The binder covers a surface of nicotinamide-nucleotide amidase made up of an exposed strand and the helices and loops around it. All structures and effects described here are computed by prediction, and none is measured.

Target sequence: MPTKSVVKLSHYLRDHDLSIAFAESATTGRLIYEFTSVPDCGKTVRGSIVCYDPSVKESLLGVPKKVLEDCTPESAEVTRYLAESLKKLIPADIIVAVTGLASPGGSETPEKPVGTMFVEGFIHDEPFGRRMYFEGEPDDIIKQTIEQVAVLLLEKIA

Starting minibinder, 65 residues: DDKYYTFVIQFNAKKGEAYYAIYRSDGTLVSKPKKQKIPLTRESLEKLLEEIRKIAEEHGLKFPS

This is the structural model for those sequences.
């Protein structure tokens, strides 16, 4: 079941003839799945590129190797590069990229613990971004991320 | 009658493989998800996106505009 805010956002996009596309790392394709699950809103969804492997971020989506090394693959900086690359690859009114730490084994630190998520994107060429933190199991972290991405977008466009 | 498509592309970097699925806007699959070997280059990604468009158009579907 898509979240309440994903449903609300999807209805808004449909009613205003707006489209959305995704670059997904930690959400692993679940972000687009939530949006495609909303009845009668499928025409709003342009596509998703799942890019959780750092080499995919570098070689396919153009994130500079130095940025990946200096900022880590889970960072606002890398997420912004993903959004910029996606914007050139998939035309859409809204571009959303997500990275983060849904489970251990990445670049977590005390200052960037498991549960830290980064969202970057564009609404009609205007950039937006937010660092978020969620508690729970990996599935809970991803679900909360998806809901809060939709909340953030509603705050900015509604 | 859904005349639009969307897609998901995933990669296995170690194997040099792309996995993609194409969906009608009602959520049904256009065809079974496909796996193919690709070089990990921007040019290959752009060619894959064009291939997805072509397959969708062969099924009478268009990219939402």
């Amino acid at each position: 079941m898509p979240t309440k805010s994903v449903v609300k956002l999807s209805h808004y996009l449909r009613d205003h003839d707006l489209s959305i596309a995704f670059a997904e790392s930690a959400t692993t394709g679940r972000l687009i799945y939530e949006f495609t699950s909303v009845p009668d809103c499928g025409k709003t969804v342009r596509g998703s590129i799942v890019c959780y492997d750092p080499s995919v971020k570098e070689s396919l989506l153009g994130v500079p190797k130095k940025v990946l090394e200096d900022c880590t693959p889970e960072s606002a900086e890398v997420t912004r590069y993903l959004a910029e690359s996606l914007k050139k690859l998939i035309p859409a009114d809204i571009i959303v990229a997500v990275t983060g730490l849904a489970s251990p084994g990445g670049s977590e630190t005390p200052e960037k613990p498991v549960g830290t998520m980064f969202v970057e994107g564009f609404i009609h060429d205007e950039p937006f971004g937010r660092r978020m933190y969620f508690e729970g199991e990996p599935d809970d972290i991803i679900k909360q991320t998806i809901e809060q991405v939709a909340v953030l977008l509603l705050e900015k466009i509604a | 009658d859904d005349k639009y498509y969307t897609f998901v592309i995933q990669f296995n970097a170690k194997k040099g493989e792309a996995y993609y699925a194409i969906y009608r806007s009602d959520g049904t699959l256009v065809s079974k998800p496909k796996k193919q070997k690709i070089p990990l280059t921007r040019e290959s990604l752009e060619k894959l996106l064009e291939e997805i468009r072509k397959i969708a158009e062969e099924h009478g579907l268009k990219f939402p505009s």

The binder's first strand pairs with the target's through backbone hydrogen bonds to target Ser48 and Val50. Its first helix lies against target Leu60 and Leu89, and its tail reaches target Arg46. All changes are made in the binder.

## Design 1: position 40

With alanine in place of Leu40, the binder is predicted to grip more loosely than the starting design. This loop residue keeps its backbone hydrogen bond to target Ser59, but contacts with target Arg46, Asp53 and Leu89 disappear elsewhere, suggesting that the smaller side chain lets the binder shift.

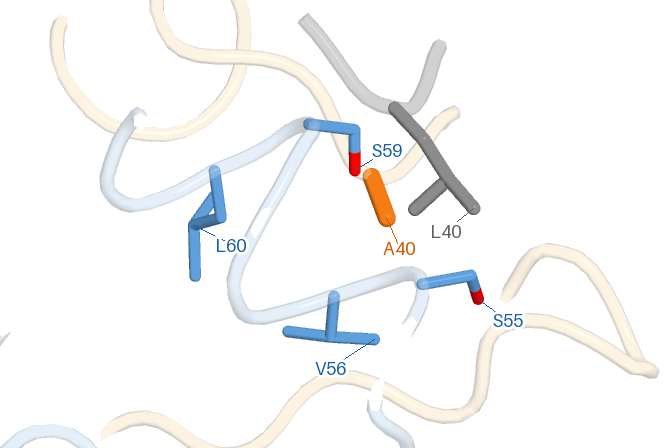
Alanine (orange) in place of Leu40 (gray), with target Ser55, Val56, Ser59 and Leu60 in blue. The close-ups each come from a single predicted structure, whose polar contacts are dashed; the discussion ignores those that don't recur across predictions.

## Design 2: position 13

Glycine in place of Ala13 seems to hurt predicted binding. Alanine rests against target Asp53, which glycine hardly reaches. Losing the methyl group and making the loop more flexible may outweigh a new contact between binder Leu40 and target Leu60.

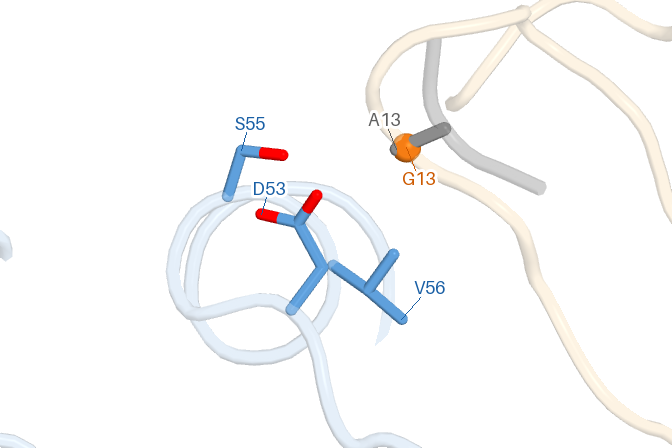
Glycine in place of Ala13, near target Asp53, Ser55 and Val56.

## Design 3: position 63

Glutamine in place of Phe63 appears to help modelled binding. The ring lies against target Arg46 and Pro91, whereas glutamine forms a hydrogen bond with that arginine, so a polar group may suit this tail position better. The change is carried forward.

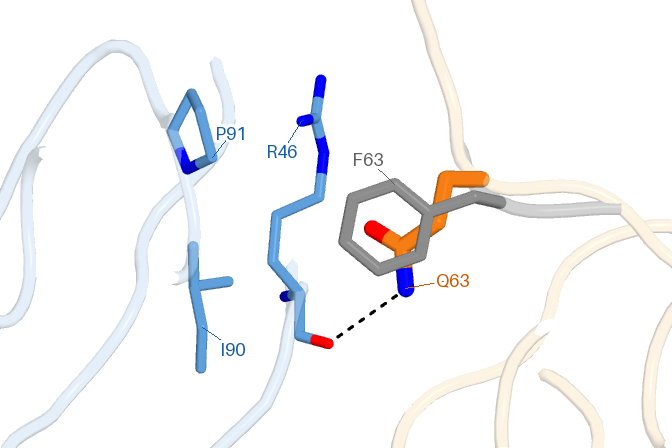
Glutamine in place of Phe63, near target Arg46, Ile90 and Pro91.

## Design 4: position 49

Phenylalanine in place of Leu49, added to the best design so far, shifts predicted binding sharply for the worse. Both side chains touch target Leu89 and Ile90, but other binder residues lose contacts with target Ile49, Ser59 and Ser85. The larger ring probably displaces the binder's helix.

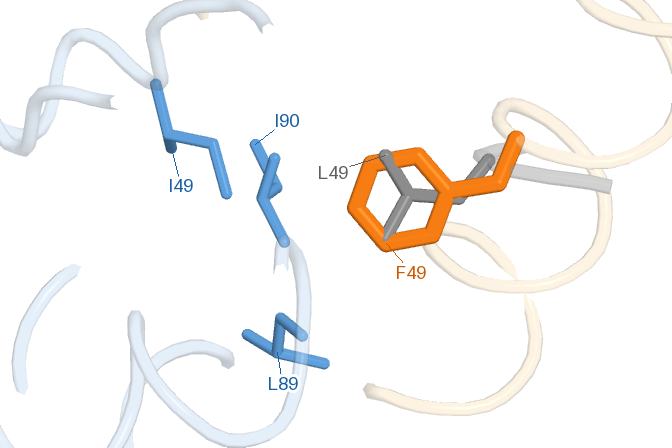
Phenylalanine in place of Leu49, near target Ile49, Leu89 and Ile90.

## Design 5: positions 11, 40 and 63

For methionine in place of Phe11, lysine in place of Leu40 and tyrosine in place of Gln63, the predicted result is a decrease in binding. Methionine gains a backbone hydrogen bond with target Val50 but leaves target Val56. Positions 40 and 63 lose their hydrogen bonds to target Ser59 and Arg46, respectively. No single change can be blamed.

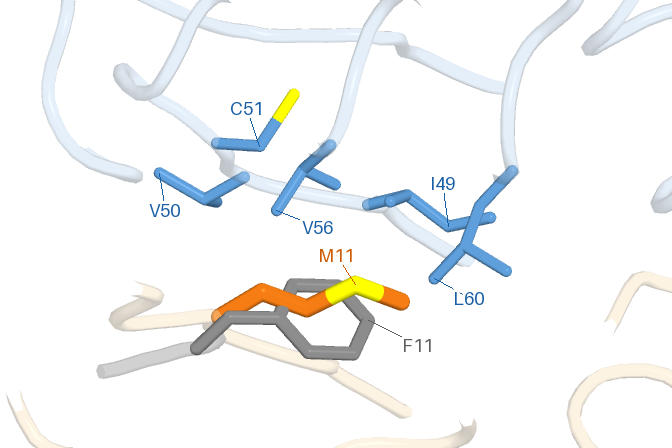
Methionine in place of Phe11, near target Val50, Val56 and Leu60.

## Design 6: position 42

With asparagine in place of Arg42, the binder is expected to grip about as tightly as the best design so far. This helix residue keeps its backbone bond with target Ser59 and trades contacts with target Ser85 and Leu89 for a possibly compensating hydrogen bond to the backbone of target Leu60. Arginine stays.

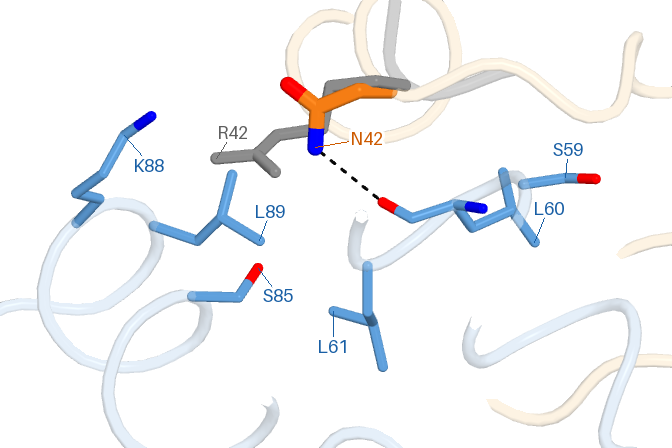
Asparagine in place of Arg42, near target Ser59, Leu60, Ser85 and Leu89.

## Design 7: position 5

Aspartate in place of Tyr5 seems to hurt predicted binding badly, and the binder cannot be placed reliably. Tyrosine only grazes target Val45 and Arg46, so its contacts do not explain the loss. Aspartate, a poor strand former, may destabilize the binder itself.

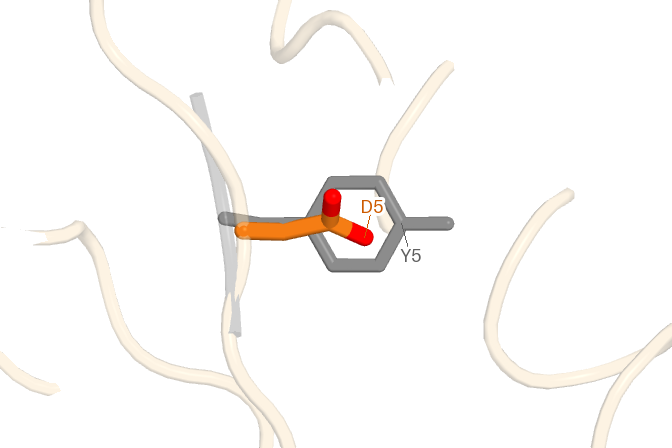
Aspartate in place of Tyr5, laid onto the earlier design's pose, with no target residue close enough to draw.

## Design 8: position 63

Leucine in place of Gln63 appears to weaken modelled binding. Its side chain cannot form glutamine's hydrogen bond to target Arg46 and scarcely meets that residue, consistent with a polar preference here.

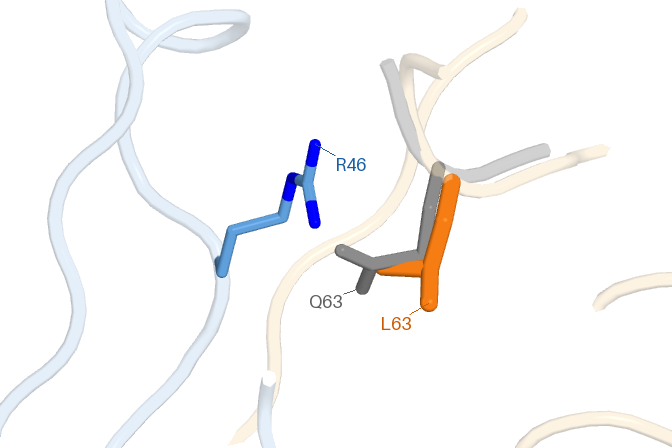
Leucine in place of Gln63, near target Arg46.

## Design 9: position 11

Methionine in place of Phe11, this time alone, moves predicted binding strongly in the unfavorable direction. Both residues reach from the strand to target Val56 and Leu60, so the contacts leave the loss unexplained. A rigid ring may fill this hydrophobic patch better than a flexible chain.

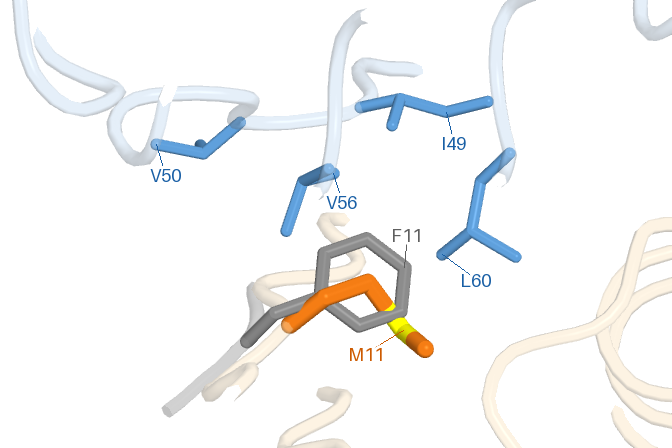
Methionine in place of Phe11, near target Ile49, Val50, Val56 and Leu60.

## Design 10: position 45

For tryptophan in place of Leu45, the computed effect is a large decrease in binding. Leucine fits between the binder's helix and target Ile49 and Leu60. The variant has no dependable placement, plausibly because tryptophan is too bulky for that space.

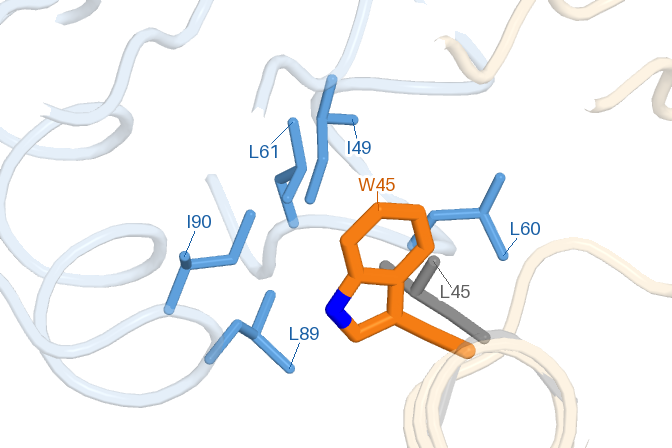
Tryptophan in place of Leu45, laid onto the earlier design's pose, near target Ile49, Leu60 and Leu89.

## Design 11: positions 9, 10 and 64

With tryptophan in place of Ile9, methionine in place of Gln10 and tyrosine in place of Pro64, the predicted grip is far looser. The original strand residues engage target Ser48 and Val50, and the proline meets target Lys43 and Arg46. The new arrangement is too uncertain to show which change is responsible.

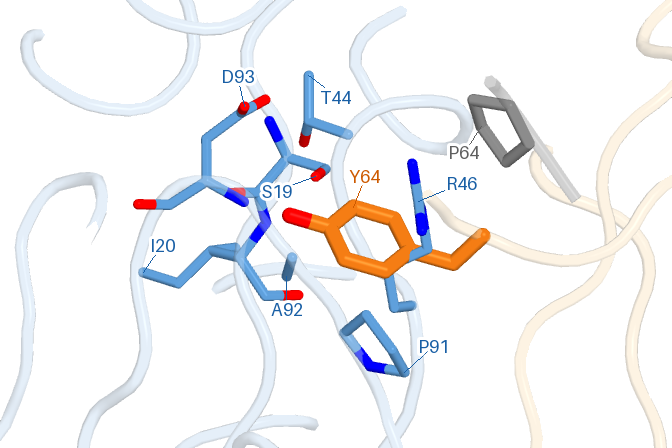
Tyrosine in place of Pro64, laid onto the earlier design's pose, near target Thr44, Arg46 and Pro91.

## Design 12: position 7

Serine in place of Phe7 seems to damage predicted binding severely, leaving the binder's position uncertain. Phenylalanine covers target Gly47 and Ile90 while its backbone pairs with target Ser48. A small polar residue probably removes hydrophobic support for that pairing.

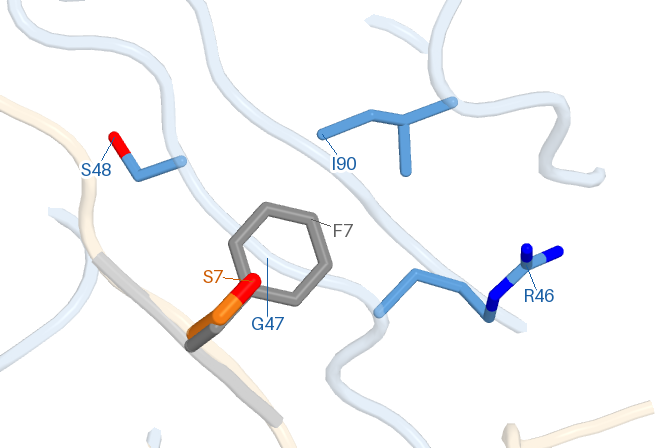
Serine in place of Phe7, near target Gly47, Ser48 and Ile90.

## Design 13: position 6

Tyrosine in place of Thr6 appears to strengthen modelled binding. Threonine's hydrogen bonds to the target backbone give way to ring contacts with target Ile32, Thr36, Val45 and Arg46, and binder Phe7 gains a backbone bond with target Arg46. Broader packing and longer strand pairing likely repay the loss. The change is carried forward.

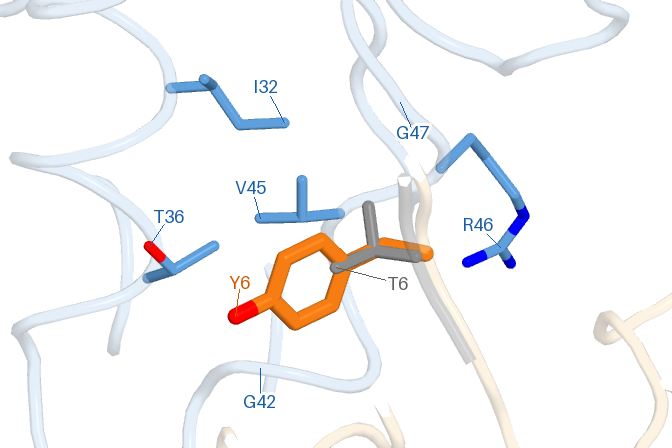
Tyrosine in place of Thr6, near target Ile32, Thr36, Val45 and Arg46.

## Design 14: positions 13, 25 and 40

Proline in place of Ala13, alanine in place of Ser25 and methionine in place of Leu40 together shift predicted binding favorably. Proline touches target Val56 as well as Asp53, and may stiffen the loop. Alanine stays against target Gly42 and Lys43, while methionine keeps the backbone bond to target Ser59 but leaves target Leu60. All three are carried forward, their separate contributions unknown.

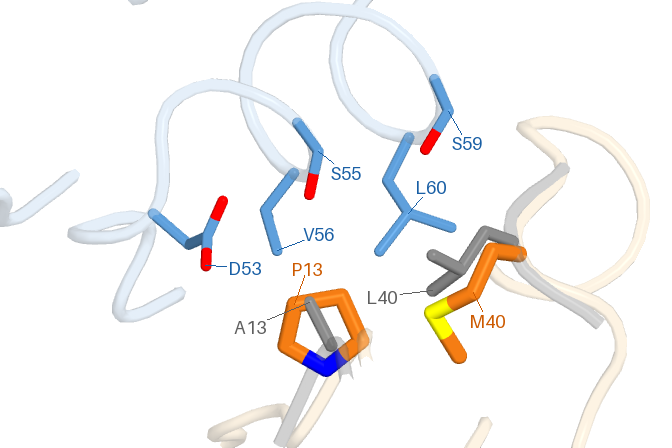
Proline in place of Ala13 and methionine in place of Leu40, near target Asp53, Val56, Ser59 and Leu60.

## Design 15: positions 6, 11 and 25

For alanine in place of Tyr6, tyrosine in place of Phe11 and leucine in place of Ala25, the prediction is a large decrease in binding. Position 6 loses target Thr36 and Arg46, position 11 loses target Ile49, and position 25 loses target Lys43. Backbone bonds to target Ser59 also disappear, and any of these losses may contribute.

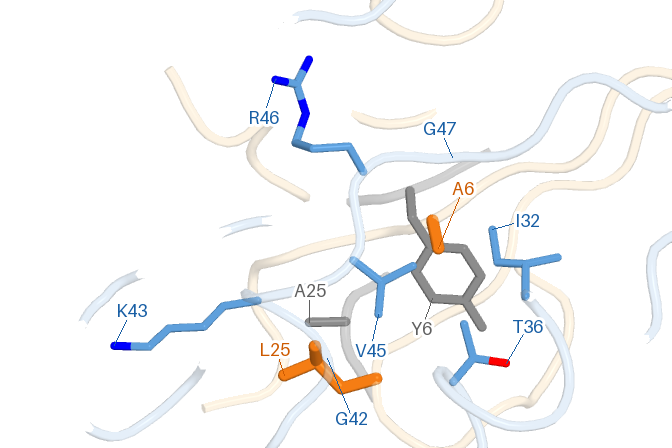
Alanine in place of Tyr6 and leucine in place of Ala25, near target Thr36, Gly42, Lys43 and Val45.

## Design 16: position 7

With methionine in place of Phe7, the expected grip roughly matches that of the best design so far. Methionine preserves the backbone bonds with target Arg46 and Ser48 and still reaches target Ile90. Given the serine result, hydrophobic bulk seems more important here than a ring. Phenylalanine stays.

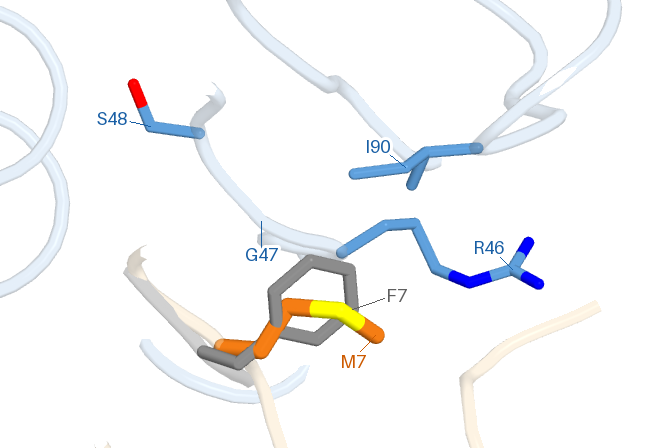
Methionine in place of Phe7, near target Arg46, Ser48 and Ile90.

## Design 17: positions 7, 40 and 46

Arginine in place of Phe7, glutamate in place of Met40 and glutamine in place of Glu46 seem to hurt predicted binding. Arginine maintains the strand pairing, and binder position 46 remains peripheral. Binder positions 40 and 42 both lose their backbone bonds to target Ser59, a possible cause that cannot be assigned to one change.

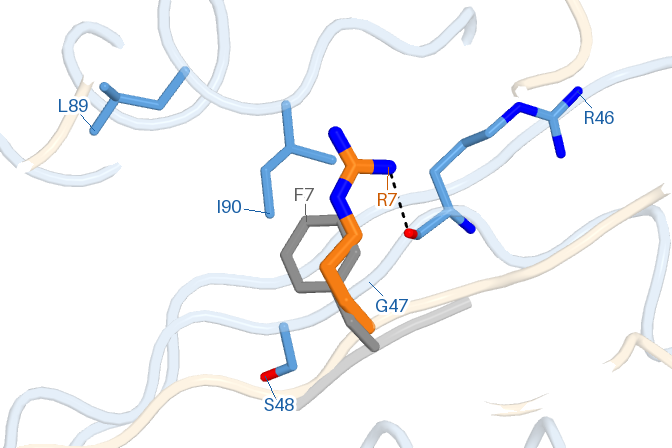
Arginine in place of Phe7, near target Arg46, Ser48 and Ile90.

## Design 18: positions 6, 40 and 42

Valine in place of Tyr6, phenylalanine in place of Met40 and serine in place of Arg42 appear to weaken modelled binding greatly. Valine reaches only target Val45, phenylalanine trades the bond to target Ser59 for contact with target Leu60, and serine loses target Ser85 and Leu89. Their effects cannot be separated.

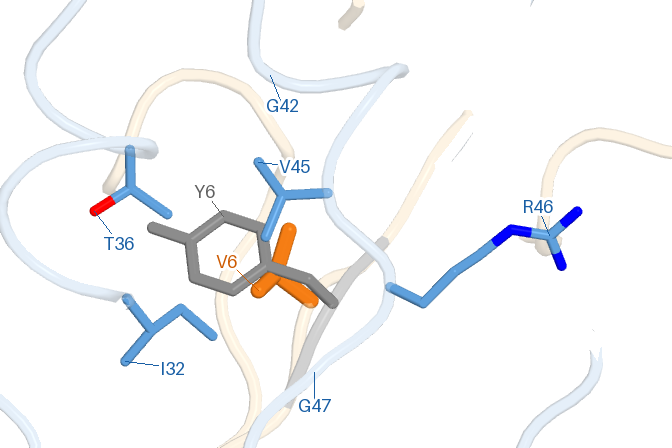
Valine in place of Tyr6, near target Thr36, Val45 and Arg46.

## Design 19: position 6

Phenylalanine in place of Tyr6 leaves predicted binding about where it is in the best design so far. Both rings lie against target Thr36, Val45 and Arg46, suggesting that the hydroxyl adds little. Tyrosine stays.

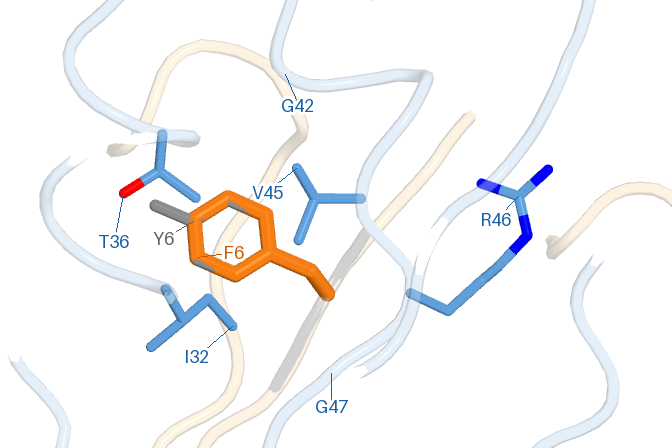
Phenylalanine in place of Tyr6, near target Thr36, Val45 and Arg46.

## What the predictions favor

Design 14 is the best overall, carrying Tyr6, Pro13, Ala25, Met40 and Gln63. It is predicted to bind far better than the starting design, with a confidently modelled interface.

Final sequence: DDKYYYFVIQFNPKKGEAYYAIYRADGTLVSKPKKQKIPMTRESLEKLLEEIRKIAEEHGLKQPS

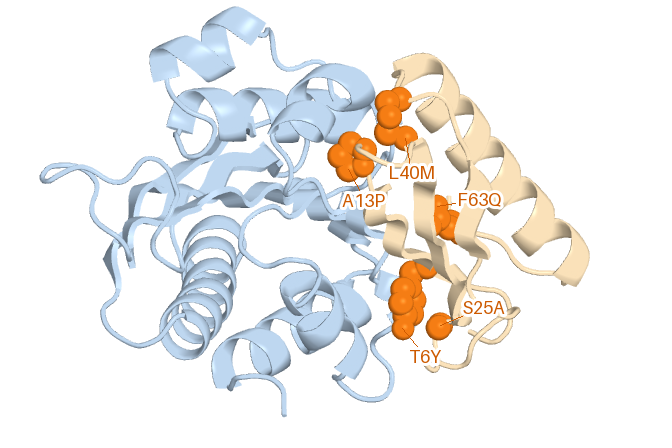
The final complex, with the target pale blue, the binder pale orange and side chains that differ from the start as orange spheres.

The predictions favor a binder strand that pairs with target Arg46, Ser48 and Val50 and carries substantial hydrophobic side chains. These are an aromatic ring at position 6, phenylalanine or methionine at 7 against target Ile90, and phenylalanine at 11 against target Val56 and Leu60. Leucine suits binder helix positions 45 and 49, position 42 accepts arginine or asparagine, and glutamine at 63 supplies a hydrogen bond to target Arg46. Binder Pro13, Ala25 and Met40 are supported only as a group.

The predictions disfavor bulky aromatics at binder positions 45 and 49, serine at 7, methionine at 11 and nonpolar residues at 63. They also argue against trimming the loops to glycine at 13 or alanine at 40, and against aspartate at 5, even though that position hardly meets the target.